# Swapping side chains on a minibinder for a DUF1292 protein

The target, a bacterial DUF1292 domain-containing protein: MNSMRFRAKYVSASENGDYYQVTFENTDPAGDAADMDGPDSPYLLIQRQFEDPDGGRCYVETHDEGYIGHFRLRSIEFSPSRLLLEIARDRNNRIEVIFDIGQSEFEEVERVIDIISGRSSPDDGHAL

The starting minibinder, 78 residues long: MSRLGRIADEIIRRIEEELREYGTIPLGTLREIIREAFEDRGLSEKEKRKIFRVLYRVFRNHPEVFRHLWEVQEEFVQ

The two are predicted to dock like this:
């Protein structure tokens, strides 16, 4: 089995200096009363930083510990309803996330994904 | 409030107090805050990751803290 698949209620991105993050999750990020003591709902967190050379690796974290680590991203495809991620390893390397986001939210998150994946540079992402 | 939520809140308040008092927080100070909050609590790796996810959300607009959290997470979560 080479893949993991889940539905996400919330999709978001952040840009914080040289640090970029996207999240796909099922716990309301605006909520203060999340039950942290229960089991994890499905999620995907991807972080990339450009402050120090790191070989282009991203930190990938999910509810399944088998997919946690620092990986180059072999491919990432993102649409308003779907993310397909392949991490650069031979097994257990595909993550599919299903969601439903509006065009404005899609464009905001897509910009950060393009920077994380290396399709855009951080300077181009900050242009304008 | 949950047990992990209380630990996360303790860390958040201490970071915010440092920022309020000094306008910045050194890496070593942030490391010590987290080390003390985790000490003798028997936290699993999964529980520590939950706490860090909350911290990234809270400090998503603070470049210095966010950068330090990344480095400190590598030290405490494996």

The site spans a set of target strands carrying N16, Y19, Q21, Q47, Y59 and E61, along with helical E65 and a loop containing M36, D37 and D40. The binder meets it mainly with its N-terminus and helices 3 and 4.

All structures and binding effects here come from computational prediction, not from experiments. Each candidate is made from, and compared with, the best design so far, called the reference.

## F66→I and R67→E

What happens when neighbors in binder helix 4 become isoleucine and glutamate?

Prediction: The effect is negative. Binder F66 rests against target N16, Y19 and Q21, while isoleucine reaches only N16. Binder R67's salt bridge to target E51 gives way to two nearby negative charges. Either change could explain the setback.

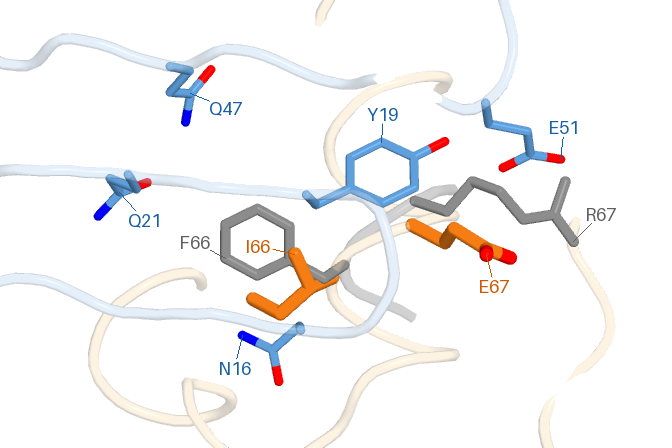
F66→I and R67→E, with old side chains in gray, new ones in orange, and target N16, Y19, Q21 and E51 in blue. In every panel, a dashed line is a polar contact in that particular model; the text goes by what most predictions agree on, which may be fewer bonds.

## L4→N and R49→V

How does the binder fare with asparagine in helix 1 and valine in helix 3?

Prediction: The effect is strongly negative. In the reference, binder L4 touches target M36 and D37, and binder R49 lies against target E61 and I68 while pairing with E65. The candidate cannot be placed reliably on the target, so it offers no new contacts to interpret.

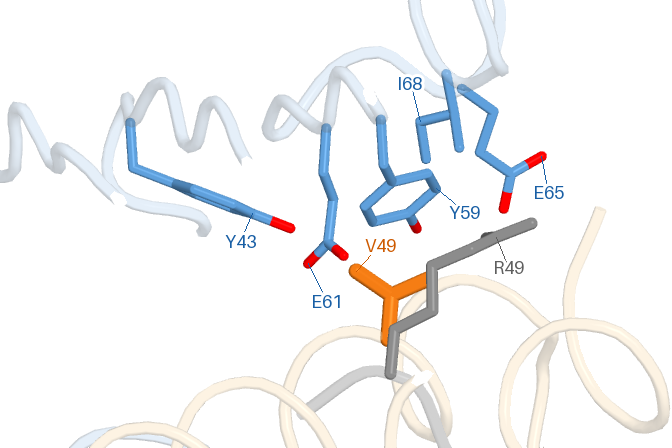
R49→V beside target E61, E65 and I68.

## F66→L

What does leucine alone do at this helix 4 position?

Prediction: Its effect is negative. Leucine only grazes target N16 and gives up Y19 and Q21. Elsewhere, binder K50 loses its salt bridge to target D40, and binder W70 leaves target Y59. Being hydrophobic is apparently not enough here; the ring's broad face seems to matter.

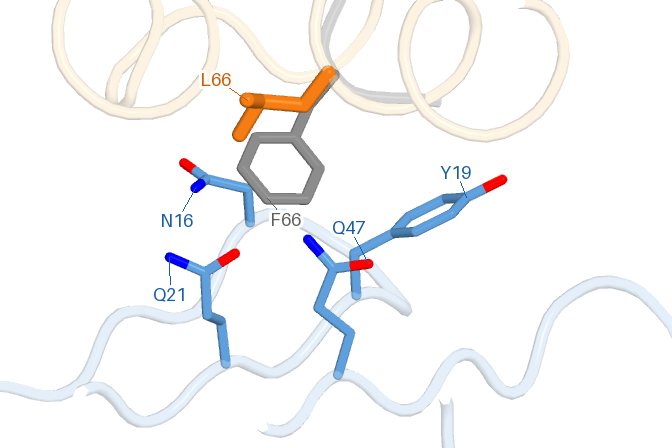
F66→L with target N16, Y19, Q21 and Q47.

## R49→Y and H62→F

What follows from tyrosine in helix 3 and phenylalanine in the next loop?

Prediction: A large negative effect follows. Tyrosine keeps arginine's contacts with target E61 and I68 but has no charge to pair with E65. Binder position 62 also loses its backbone hydrogen bond to target N16. Either loss may contribute.

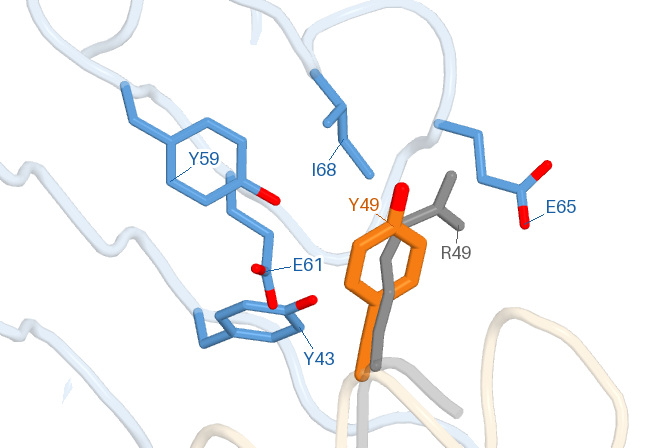
R49→Y near target E61, E65 and I68.

## Q73→E

What if a glutamine in helix 4 becomes an acid?

Prediction: The swap has a negative effect. Binder Q73 only brushes target Y59 and E61. Glutamate has much the same shape but sets a negative charge beside E61, making repulsion the likely cause.

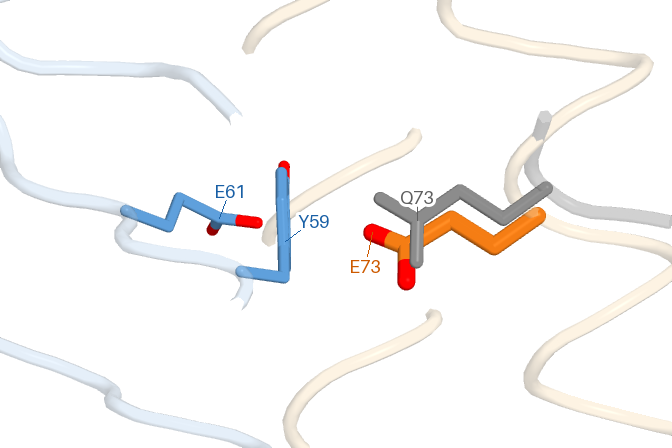
Q73→E facing target Y59 and E61.

## K50→S and P63→N

How do serine in helix 3 and asparagine in helix 4 compare with the reference?

Prediction: The effect is about neutral, and neither is kept. Serine gives up lysine's hydrogen bonds to the target backbone at M36 and G38, plus its salt bridge to D40. Binder R53 also loses its D40 bridge, but binder K46 gains one, perhaps compensating. Asparagine touches target N16 as proline does.

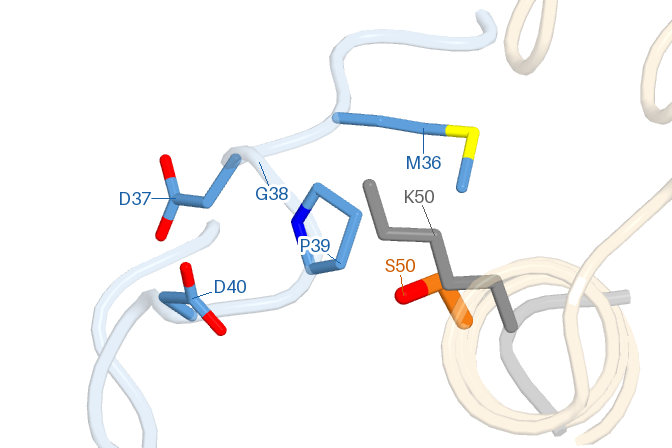
K50→S along target M36, G38, P39 and D40.

## L4→N and R57→I

What comes of pairing asparagine in helix 1 with isoleucine in helix 3?

Prediction: The pair's effect is negative. Local contacts do not explain it, since binder N4 still meets target M36 and D37, and binder I57 still meets target P29. The losses lie in helix 4, including binder R67's bridge to target E51. Because this candidate still docks, R49→V probably contributes to the larger drop seen earlier with L4→N.

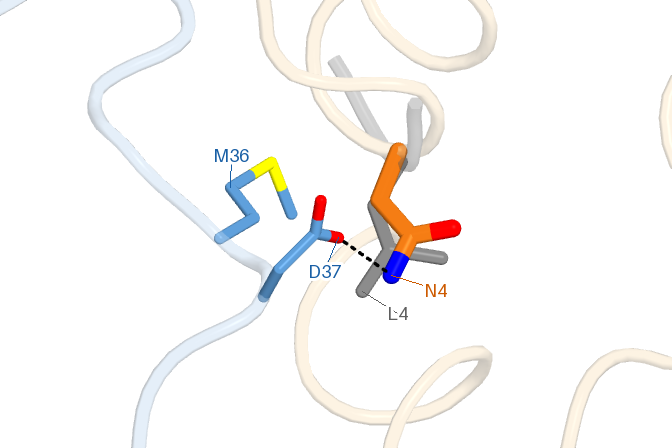
L4→N next to target M36 and D37.

## P63→I and F66→Q

How does helix 4 respond to isoleucine and glutamine?

Prediction: The effect is sharply negative. Isoleucine preserves proline's contact with target N16, but glutamine hardly reaches N16 and loses Y19 and Q21. A flexible polar side chain seems a poor substitute for the ring, though P63→I may share the blame.

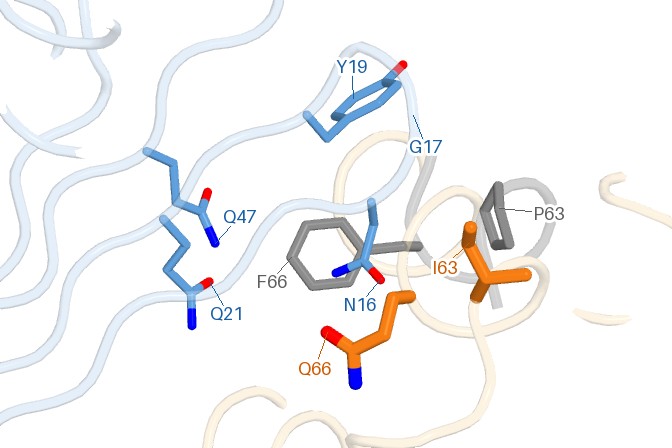
P63→I and F66→Q with target N16, G17, Y19 and Q21.

## R49→Y and R60→Q

What if arginines in helix 3 and the following loop become tyrosine and glutamine?

Prediction: The effect is negative by a wide margin. No dependable complex emerges, so the fate of binder R49's bridge to target E65 and binder R60's backbone bond to target N16 cannot be read. Every candidate lacking R49 so far falls steeply, which points to that arginine without isolating it.

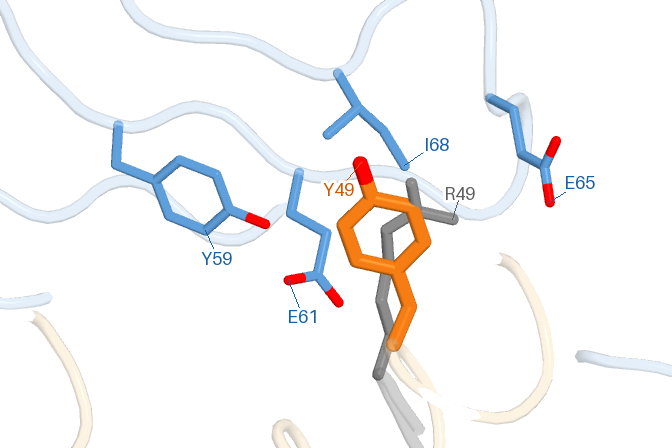
R49→Y among target Y59, E61, E65 and I68.

## Q73→H

What does histidine do in place of this helix 4 glutamine?

Prediction: The effect is positive, and this candidate becomes the reference. Where glutamine makes only glancing contact, histidine lies against target Y59 and hydrogen-bonds to E61. A ring that can donate a hydrogen bond plausibly suits this aromatic and acidic pair, consistent with glutamate's poor showing. Other contacts shift too: binder W70 trades target Y59 for Y20, and binder Y56 gains a hydrogen bond to target Q47.

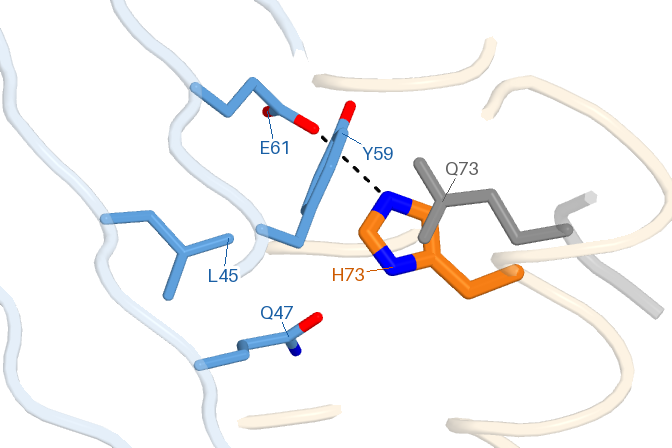
Q73→H with target Q47, Y59 and E61.

## K50→R and R53→A

What happens when two basic residues in helix 3 become arginine and alanine?

Prediction: The result is a strongly negative effect. Binder R53 bridges target D40 and E61 and hydrogen-bonds to Y43, whereas alanine makes no lasting contact. Binder R50 exchanges lysine's bonds to the target loop for one to target T27. Binder K46 again picks up target D40, but cannot rescue this pair.

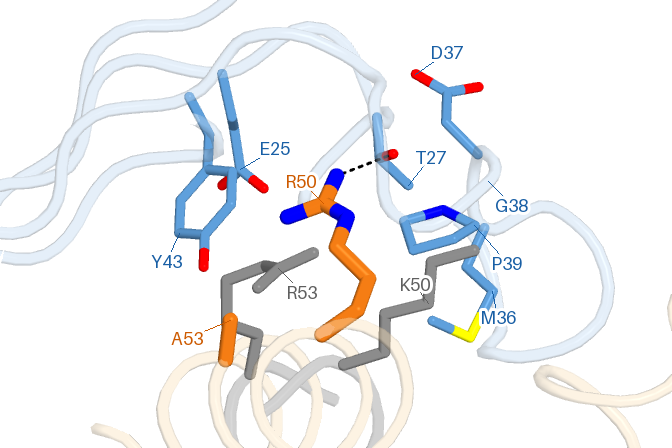
K50→R and R53→A near target T27, M36, P39 and Y43.

## S2→E and R67→Q

How does an acid near the N-terminus combine with glutamine in helix 4?

Prediction: The net effect is roughly neutral, so the reference stands. Binder S2 touches target D37, and glutamate puts a like charge there. Binder Q67 keeps arginine's contact with target Y19 and adds a hydrogen bond to the N16 backbone. The changes may offset each other.

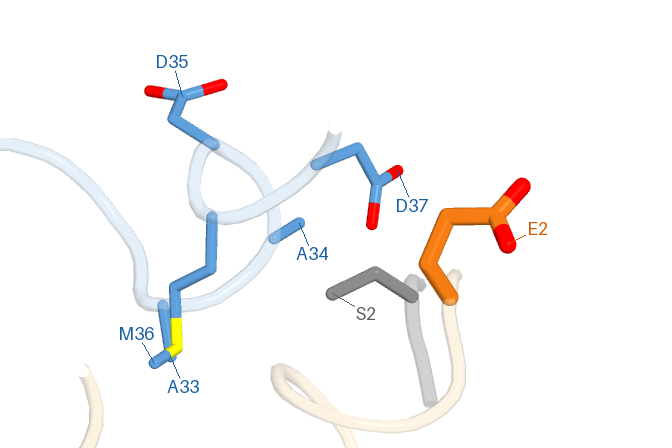
S2→E beside target A33, D35, M36 and D37.

## R60→D and P63→E

What do two acids do where the binder's loop enters helix 4?

Prediction: Their effect is positive, and both join H73 in the reference. Binder D60 hydrogen-bonds to target N16 through its side chain, where arginine uses its backbone. Binder E63 settles against target N16 and G17, where proline only skims N16. The backbones of binder N61 and H62 also gain bonds to N16. The gain may come from a better-seated loop, though neither swap can claim it alone.

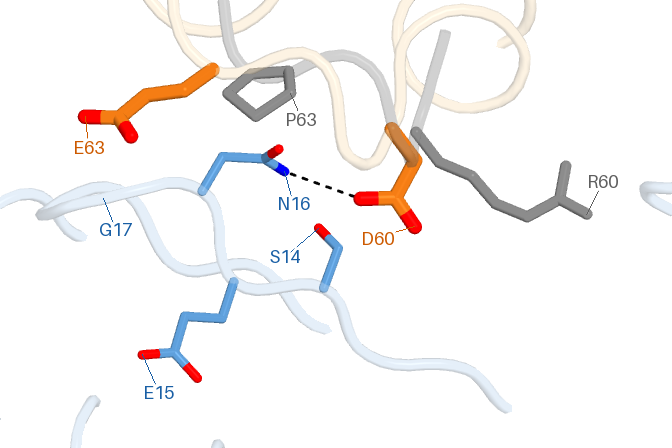
R60→D and P63→E around target S14, E15, N16 and G17.

## Y56→F and W70→V

What if aromatic residues in helices 3 and 4 are trimmed?

Prediction: Together the swaps have a positive effect, and both carry forward. Binder F56 stays against target Q47 but loses tyrosine's hydrogen bond to it and its contact with Q21. Binder V70 retains only target Y19, shedding Y20, Q47, R48 and Q49. These losses do not explain an improvement. Binder R53 does gain target L45, so less bulk may let helix 3 sit more comfortably.

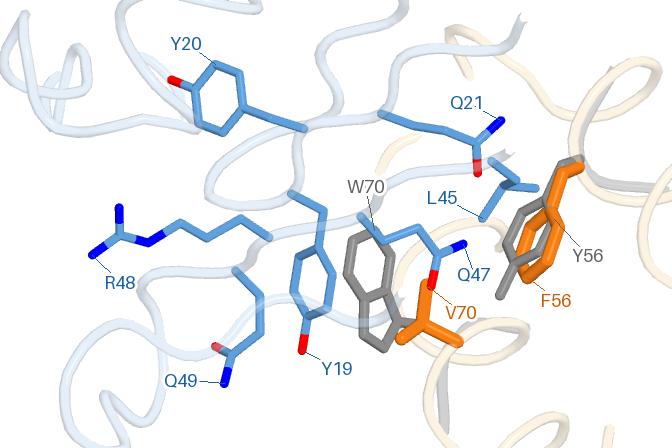
Y56→F and W70→V with target Y19, Q21, L45 and Q47.

## Q78→D

Does aspartate at the binder's C-terminus change anything?

Prediction: The effect is essentially neutral, and the swap is dropped. Glutamine's hydrogen bond to target H70 fades to a faint touch, suggesting that this bond contributes little.

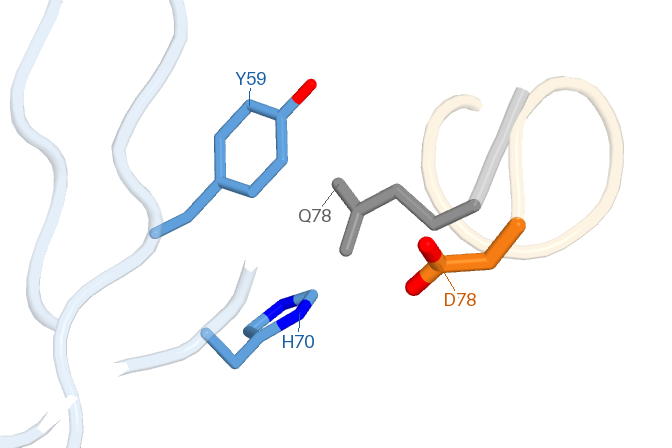
Q78→D near target Y59 and H70.

## S2→K and R53→Y

How do lysine near the N-terminus and tyrosine in helix 3 perform?

Prediction: Their effect is heavily negative. Binder Y53 keeps arginine's packing with target Y43 and L45 and finds a hydrogen bond to E25, but the salt bridges to D40 and E61 vanish. Binder K2 still touches target D37 but lacks serine's bond to the A33 backbone. Alongside the alanine candidate, this suggests that charge matters at position 53, though neither tests it alone.

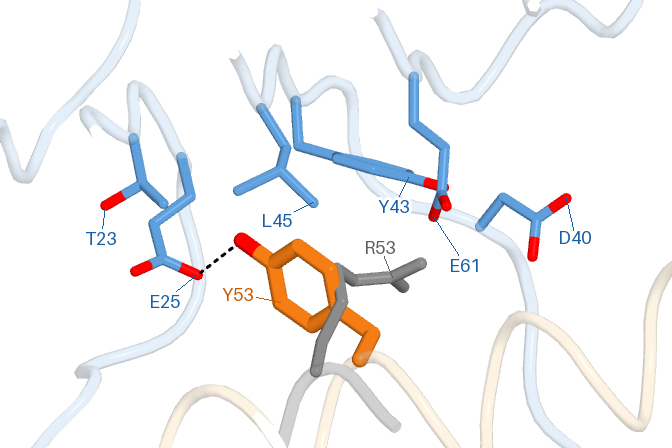
R53→Y among target E25, D40, Y43, L45 and E61.

## R3→N and A8→Y

What results from asparagine and tyrosine in helix 1?

Prediction: A large negative effect results. Binder Y8 reaches target M36, which alanine does not, but binder positions 3 and 4 lose their backbone bonds to target D37. Bonds from binder S2 to target A33 and binder H73 to target E61 also disappear. The added bulk may shift the binder, or losing the arginine may be responsible.

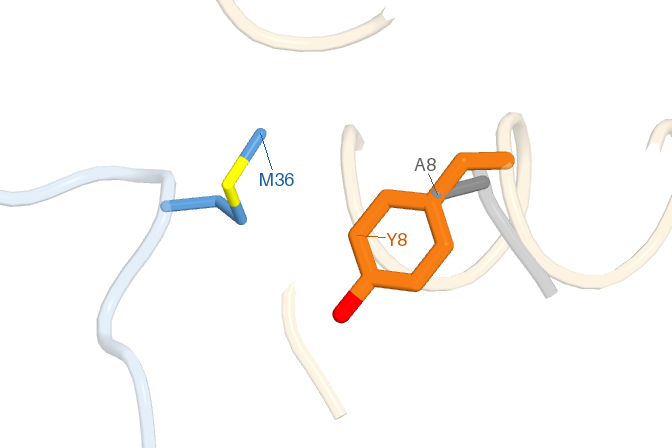
A8→Y beside target M36.

## The resulting design

The best design carries Y56→F, R60→D, P63→E, W70→V and Q73→H, and its predicted improvement over the start is large.

Its sequence: MSRLGRIADEIIRRIEEELREYGTIPLGTLREIIREAFEDRGLSEKEKRKIFRVLFRVFDNHEEVFRHLVEVHEEFVQ

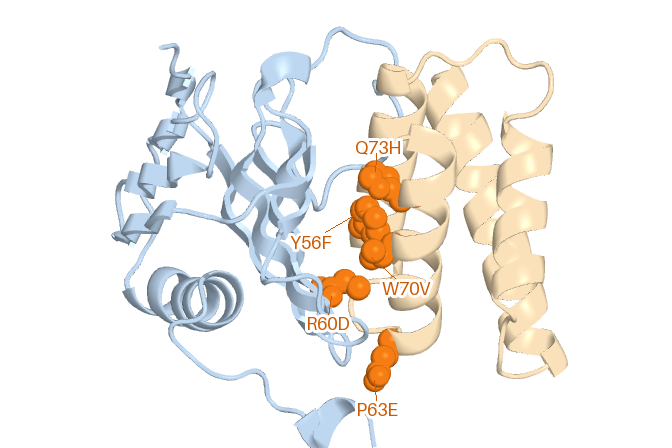
The whole final complex, with the target pale blue, the binder pale orange and side chains that differ from the start as orange spheres.

## What this target wants

The predictions favor arginines at binder positions 49 and 53, where long, positively charged side chains both pack and pair with target E65, D40 and E61. Every candidate replacing either fares far worse, although each includes a second swap. Single swaps support phenylalanine at binder position 66, spanning target N16, Y19 and Q21, and histidine at binder position 73, meeting target Y59 and E61.

Around target N16, the predictions favor a hydrogen-bonded binder loop with D60 and E63 together. They also prefer the smaller, nonpolar binder pair F56 and V70 to the original aromatics, so more contact is not automatically better. Binder K50 and Q78 appear more forgiving, at least in some combinations.

The changes to avoid, on this computed evidence, are an acid facing target E61, a nonaromatic residue at binder position 66, uncharged replacements for the two key arginines, and helix 1 swaps that disturb the backbone bonds to target D37.